# Designing a nanobody against a tRNA synthetase anticodon-binding domain

The target is an aminoacyl-tRNA synthetase class I anticodon-binding domain-containing protein from Alphaproteobacteria, possibly just one domain of it.

Target sequence: MFGEITPLVDAEDKDFVATAATLLPAGELTGETWSKWANAVKAETGRKGRGLFMTLRKALTGQEHGPDMGALLPLIGRERALKRLQG

Starting nanobody, numbered sequentially along the chain: QVQLQESGGGLVQAGGSLRLSCAASGSTFSTYPLGWYRQAPGKEREFVATIYRLGRAYYADSVKGRFTISRDNAKNTVYLQMNSLKPEDTAVYYCAVRVYRDGDGSLRPKYWGQGTQVTVSS

Modelled complex:
């Protein structure tokens, strides 16, 4: 997940994913960032459960399944993550 | 029960401004994202802007920088401030409640107001 990927974001989720990008916590990405970010997105949008987590995973990795996102998100890095959420 | 009432439409010259209002029921207002859509004669209804529960907004590219969506929680009202209006902004503007599709689906407009006409003359 460290190289360039083409994220799978449905057209109907474009505004949701763009909004989620604005809520990515500032500062260093850590093992706690994923859950903190998901909670912020849930609070803002009301989206929850599998739809919340799977949509964010798909936007970041292009996959519905994979390694723990808490561990993976810091490895993806902020610049790449934001580019994928826009894309 | 979902009830939406738009107001603030009218006739304005190009370059002018208008502010649209959308009053909603309290439980609807606090629960769901709200959005503005518009429909010009002979065209399909198109997305304009949306505002999420805590105030984050997203805009269609055609209005970005000119339109601002905002919310007033005390009045259960969403506003669309429209500046630098152009003749192509002429349409009936609709407020809508956006809900996630059944299960874990994406947002879609589901409950609509009756619309308010905006006409921009050149």
């Amino acid at each position: 997940m460290f190289g360039e990927i083409t994220p799978l974001v449905d057209a109907e989720d474009k505004d949701f994913v763009a909004t989620a990008a604005t809520l990515l916590p500032a500062g260093e990405l850590t093992g706690e960032t994923w859950s903190k970010w998901a909670n912020a997105v849930k609070a803002e949008t009301g989206r929850k459960g599998r739809g919340l987590f799977m949509t964010l995973r798909k936007a970041l990795t292009g996959q519905e399944h994979g390694p723990d996102m808490g561990a993976l998100l810091p490895l993806i890095g902020r610049e790449r993550a934001l580019k994928r959420l826009q894309g | 029960q979902v009830q939406l009432q738009e107001s603030g439409g009218g006739l304005v010259q190009a370059g002018g401004s208008l502010r649209l209002s959308c009053a909603a029921s309290g439980s609807t207002f606090s629960t769901y994202p709200l959005g503005w859509y518009r429909q010009a004669p002979g065209k399909e209804r198109e997305f304009v802007a949306t505002i999420y529960r805590l105030g984050r907004a997203y805009y269609a590219d055609s209005v970005k920088g000119r339109f601002t969506i905002s919310r007033d929680n005390a009045k259960n009202t969403v506003y669309l401030q429209m500046n630098s209006l152009k003749p192509e902004d002429t349409a009936v503007y609709y407020c809508a409640v956006r809900v996630y599709r059944d299960g874990d689906g994406s947002l879609r407009p589901k409950y609509w107001g009756q619309g308010t006409q905006v006409t921009v003359s050149s």

Every structure and binding effect described here is computed, and none has been measured.

## Around the target's D15 and E44

The first design makes the replacement R98N in the nanobody's CDR3, where the arginine forms a salt bridge with the target's D15. Computed binding goes down. N98 finds no lasting partner, and the nanobody sits in a different pose. A short, neutral side chain probably cannot stand in for the long, positive one that reaches this aspartate.

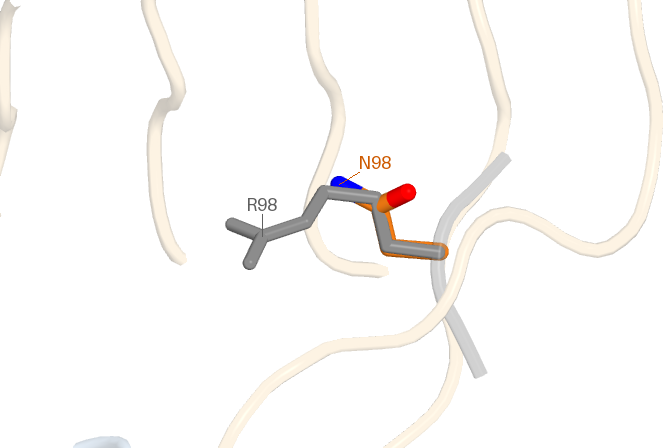
R98N, with the old side chain in gray and the new one in orange; target residues, blue in these close-ups, are too distant to appear here. Here and below, any dashes link polar atoms that lie close in one sampled model; the description keeps to bonds found in a majority of the models.

Returning to the starting design, L54Y alters a CDR2 leucine that rests against the target's A43 and E44 and hydrogen-bonds to E44 through its backbone. The design ranks far worse. No reliable pose emerges, so we can only infer that a large, rigid ring fits poorly at this helix end.

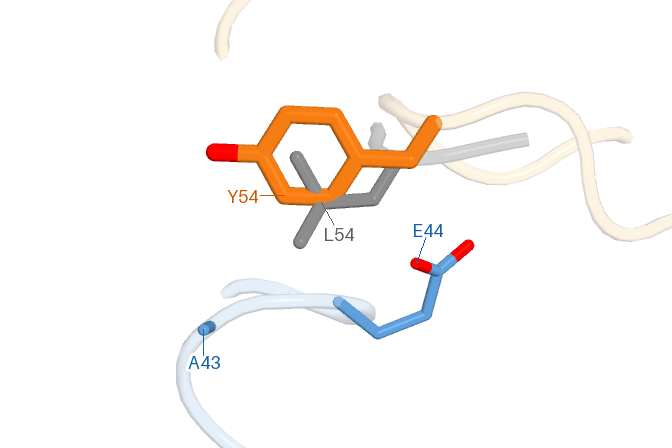
L54Y beside the target's A43 and E44.

Next comes L34V + Y52F + R53I. L34, in CDR1, has no regular contact with the target. In CDR2, Y52 hydrogen-bonds to the target's D15 and the F16 backbone while lying against T19, E44 and T45. R53 touches the target's E44 and bonds to the backbone of A43 and E44.

This design is predicted to bind much more tightly and becomes the current lead. F52 gives up the hydroxyl's bonds but lies against the target's D15, T19, E44 and T45, and the binder's T50 now bonds to D15. I53 keeps the backbone bond to E44 and adds contact with T45, while V34 stays out of the interface. Close nonpolar fit may matter more here than the lost polar contacts, though no single replacement can take the credit.

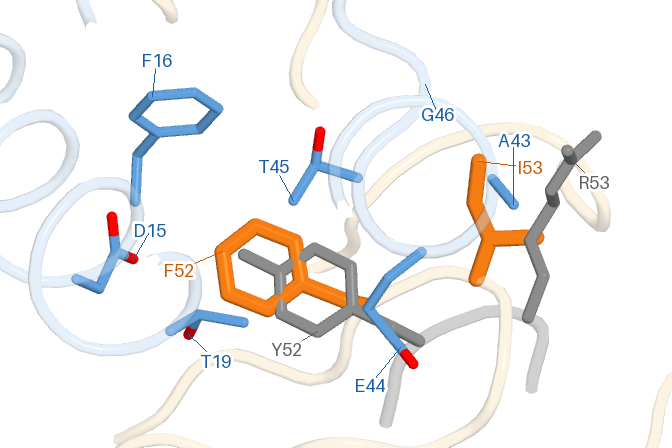
Y52F and R53I among the target's D15, F16, T19 and A43 to G46.

I53L + L54I + R108K changes the neighbors that cover the target's A43 to T45, along with a CDR3 arginine whose backbone bonds to the target's E12. Computed binding drops sharply, and the complex cannot be placed with confidence. Leucine and isoleucine differ only in branching, so CDR2 may be sensitive to exact shape, but the lysine could also be responsible.

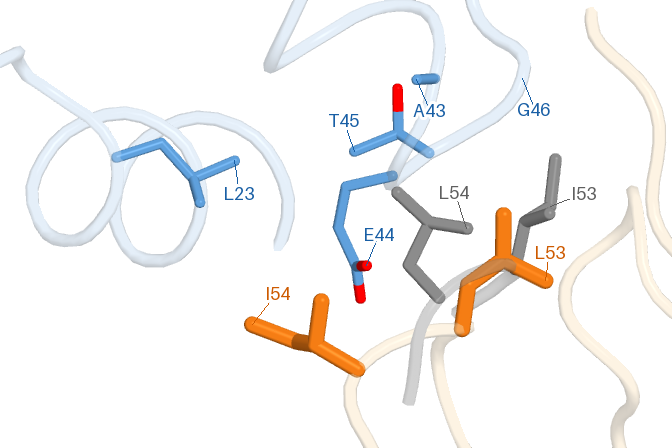
I53L and L54I near the target's L23 and A43 to G46.

In T50F + R98Q + Y100L, the binder's T50 and R98 both hold the target's D15, and R98 also touches E12. Y100, in CDR3, lies along the target's T45 to R47 and bonds to the T45 backbone. The combination is predicted to be very harmful, with no dependable pose. Removing both the hydroxyl and the charge that meet D15 is a plausible cause.

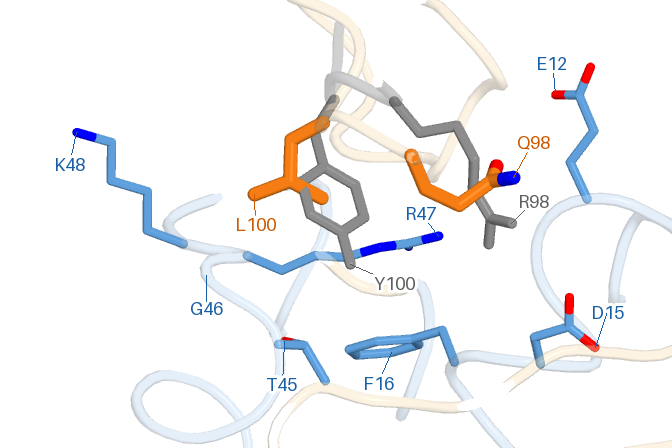
Y100L and R98Q with the target's E12, D15, F16 and T45 to K48.

## CDR3 and the target's basic loop

A57T + Y100E pairs a CDR2 alanine that makes no stable contact with that same tyrosine along the target's T45 to R47. It is predicted to improve binding and takes over as the current lead.

T57 still has no partner, but E100 forms a salt bridge with the target's K48. The binder's G105 trades its bond to R47 for one to the K48 backbone, and D104 gains backbone bonds to the target's R50 and G51. An acid suits this positively charged stretch, although a contribution from T57 cannot be excluded.

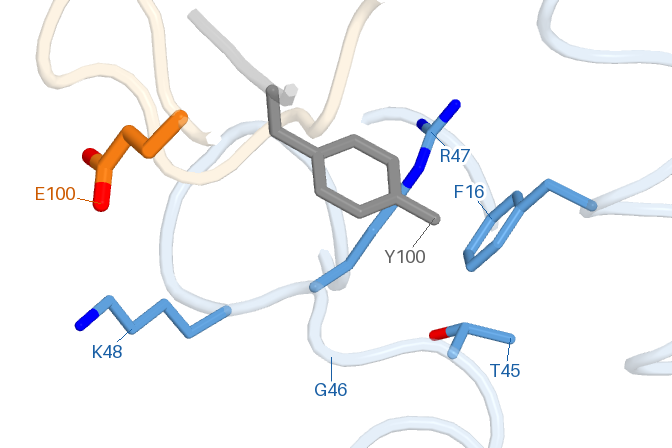
Y100E beside the target's F16 and T45 to K48.

E100D shortens the side chain that pairs with the target's K48 by one carbon. Computed binding goes up, making this the current lead. D100 only grazes K48, and the binder's D104 loses its bond to the target's R50. The binder's R108 gains a bond to the E12 backbone, while R98 moves close to the like-charged R47. These contacts do not readily explain the gain, but the salt bridge to K48 appears dispensable.

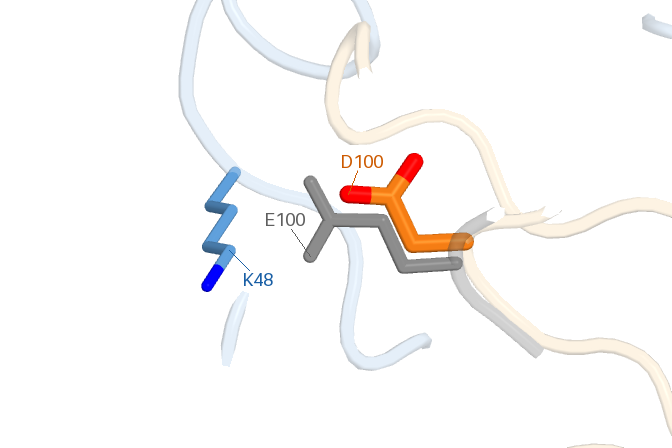
E100D next to the target's K48.

## CDR2 and its neighbors along the helices

Y58L replaces a CDR2 ring that lies over the target's D15 and A18. The design is predicted to bind much more weakly. L58 touches the same residues, but the binder's R56 loses its salt bridge to E44, and R108 loses its bond to the E12 backbone while pairing with D10. The broad ring may steady the nanobody on this helix in a way leucine cannot.

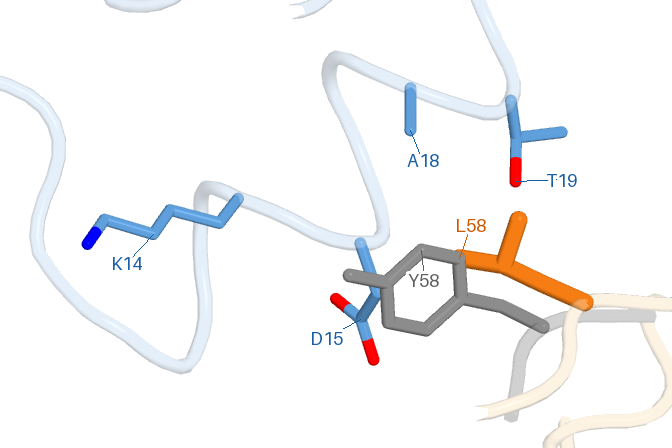
Y58L against the target's K14, D15, A18 and T19.

G55N + L107F enlarges a CDR2 glycine whose backbone bonds to the target's E44 and a CDR3 leucine that touches G46. It ranks far below the current lead. N55 keeps the backbone bond and F107 extends to the target's R47, while the binder's R108 loses its bond to the E12 backbone. Either larger residue might strain its loop, but the contacts do not say which.

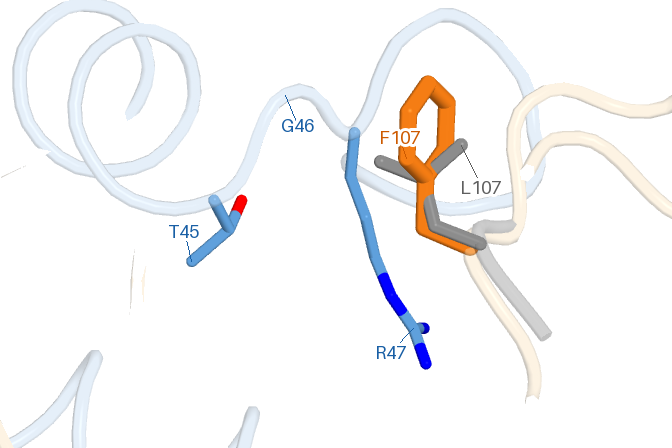
L107F near the target's T45, G46 and R47.

In CDR1, P33N replaces a proline that just brushes the target's T45. This is predicted to impair binding. N33 gains a hydrogen bond to the T45 backbone, but the binder's I53 no longer presses against E44. The rigid proline may help position CDR2, a role the added bond does not seem to make up for.

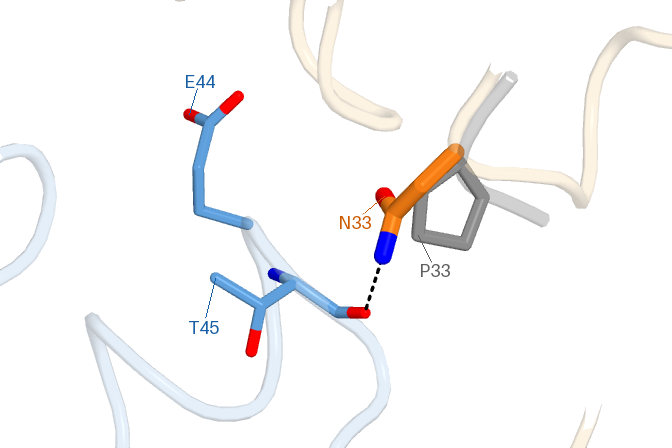
P33N beside the target's E44 and T45.

L54T + Y58F + S106M changes the leucine on the target's A43 and E44, the tyrosine on D15 and A18, and a CDR3 serine in faint contact with R47 and G51. Computed binding falls a long way.

F58 adds contact with the target's K14, and M106 settles against R47 and G51. T54 bonds to E44 but leaves A43, while the binder's F52 and I53 both lose hold of E44, including the I53 backbone bond. That loosening is a likely cause, though it cannot be assigned to one replacement.

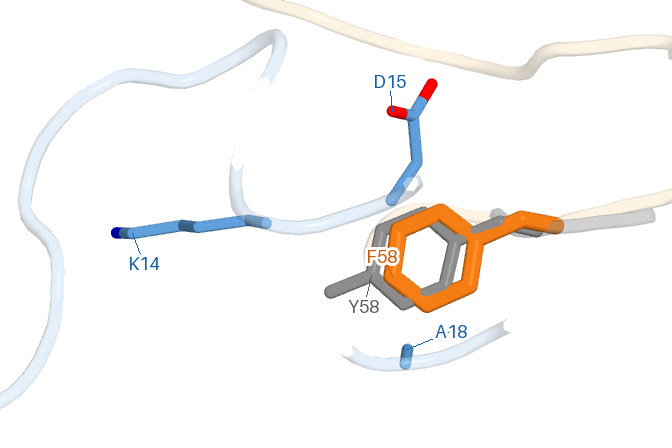
Y58F with the target's K14, D15 and A18.

I53P + L54R + G105A again alters the pair covering the target's A43 to T45, plus the glycine bonded to the K48 backbone. The design ranks much worse.

Proline has no backbone NH to donate, and P53 keeps only its contact with T45. R54 bonds to the E44 backbone but leaves A43, and the binder's F52 contact and R56 salt bridge with E44 disappear. A105 bonds to the target's R47 and T55, and D100 pairs with R47. These new contacts apparently cannot offset the disruption around E44.

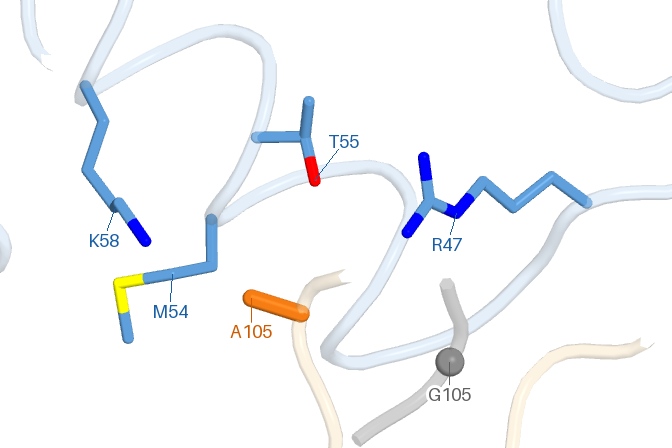
G105A among the target's R47, M54, T55 and K58.

## The CDR3 tip and the central contacts

G105K changes only the glycine that bonds to the target's K48 backbone, and it is predicted to be harmful. K105 bonds to R47 instead. The binder's D100 gains contacts with R47 and K48, but D104 loses its bond to G51 and L107 leaves G46. Glycine probably allows a close backbone approach that a long, positive side chain disturbs.

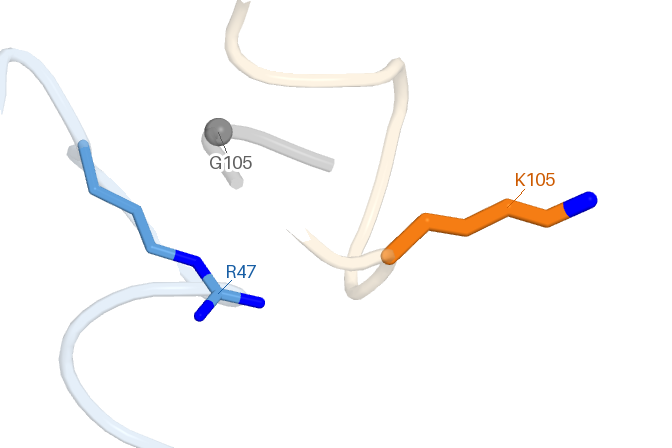
G105K beside the target's R47.

R101N replaces a CDR3 arginine that only skims the target's E12. Computed binding goes down. N101 has no consistent partner, and no other contact changes stand out. The arginine may offer longer-range attraction to this acidic patch, but the contacts alone explain little.

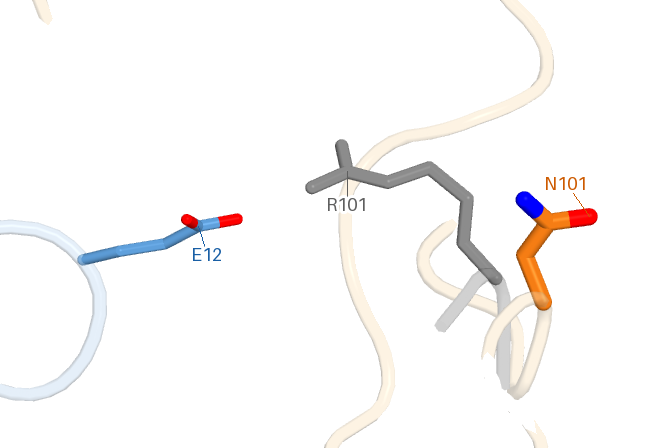
R101N near the target's E12.

F52T swaps out the CDR2 ring that spans the target's D15, T19, E44 and T45. Predicted binding is far weaker, and the pose becomes uncertain. Threonine is probably too small to bridge the two helices as tyrosine and phenylalanine do.

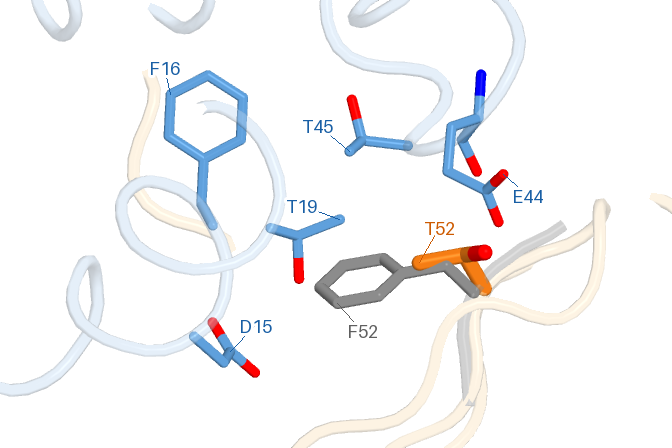
F52T with the target's D15, F16, T19, E44 and T45.

D104P puts proline at a CDR3 position whose backbone bonds to the target's G51. It is predicted to impair binding severely. The pose shifts and P104 rests against the target's R50, while the binder's G105 and L107 lose their contacts with K48 and G46. Proline's constrained backbone likely reshapes the tip, and losing an acid near basic residues may add to the cost.

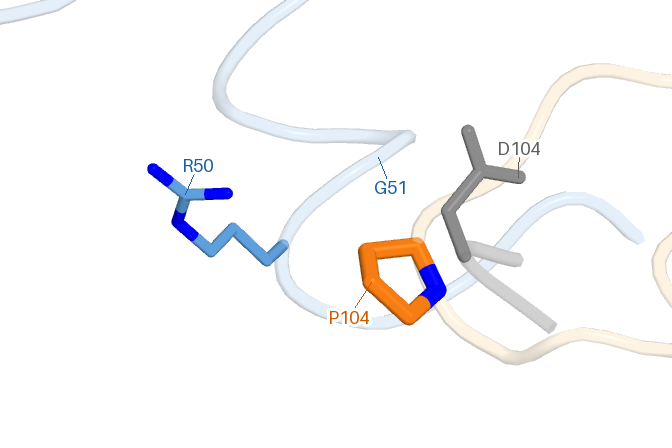
D104P next to the target's R50 and G51.

F52L + G105K + S106R changes the ring between the helices, the glycine bonded to the target's K48, and the serine lightly touching R47 and G51. The design ranks far worse than the current lead.

L52 retains T19 and E44 but loses D15 and T45, and the binder's T50 stops bonding to D15. K105 makes only glancing contacts. R106 pairs with the target's D13 but also sits against the positive R47. Despite new contacts with the target's A11 and E12, a poorly filled center and added charge near the basic loop may both count against it.

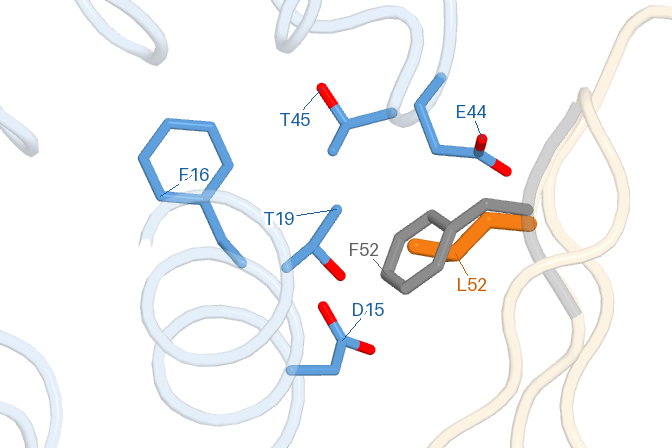
F52L among the target's D15, F16, T19, E44 and T45.

R98I + S106P replaces the arginine paired with the target's D15, close to R47, and the serine at the edge of R47 and G51. Computed binding goes down steeply, leaving no trustworthy pose. Losing the D15 salt bridge fits the other results at position 98, though proline could also distort CDR3.

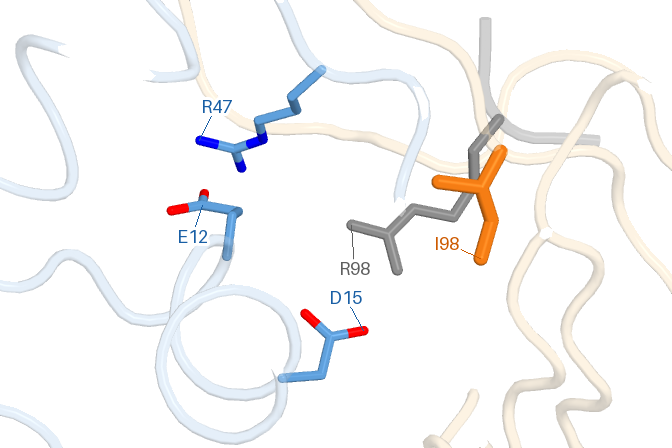
R98I with the target's E12, D15 and R47.

L54Y + S106L changes the leucine on the target's A43 and E44 together with that same lightly engaged serine. It is predicted to bind far more weakly, with no convincing pose. L54Y alone had a similar effect on the starting design, so it is the likelier cause, and the effect of L106 remains unknown.

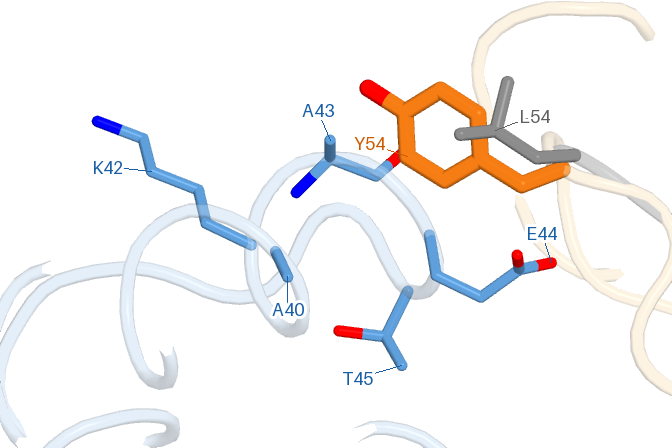
L54Y near the target's A40 and K42 to T45.

## What this target wants

The best design overall carries L34V + Y52F + R53I + A57T + Y100D. It ranks far better than the starting nanobody, and its predicted interface is confident.

Final sequence: QVQLQESGGGLVQAGGSLRLSCAASGSTFSTYPVGWYRQAPGKEREFVATIFILGRTYYADSVKGRFTISRDNAKNTVYLQMNSLKPEDTAVYYCAVRVDRDGDGSLRPKYWGQGTQVTVSS

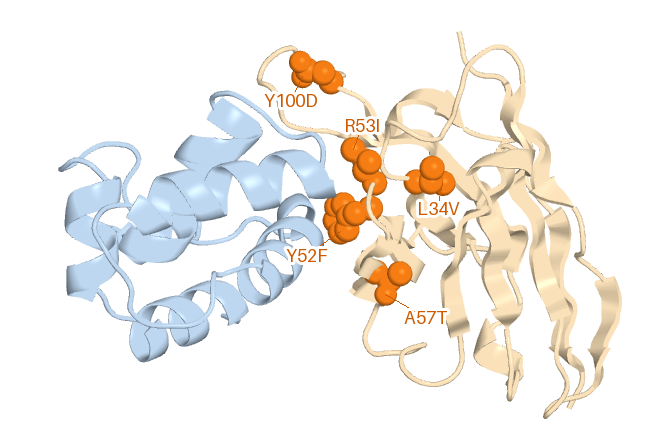
The final complex, with the target in pale blue, the nanobody in pale orange and side chains that differ from the start as orange spheres.

The predictions favor a close-fitting CDR2. That means an aromatic ring at binder position 52 between the helices, I53 and L54 over the target's A43 to T45, and Y58 over D15 and A18. The backbone from 53 to 56 bonds to the target's E44, which R56 also holds by a salt bridge. The target's D15 is best met by the binder's T50 hydroxyl and positive R98.

In CDR3, the predictions favor a short acid at 100, with D104 and G105 lying backbone to backbone against the target's G51 and K48. L107 covers the target's G46, and R108 reaches the acidic E12 and D13. The binder's P33 and R101 are worth keeping despite their faint contacts.

The computed results argue against shrinking 52 or 58, putting tyrosine at 54, removing the charge at 98, or placing proline at 104 or lysine at 105. New contacts rarely help when they come with a looser hold on the target's D15, E44 or basic loop.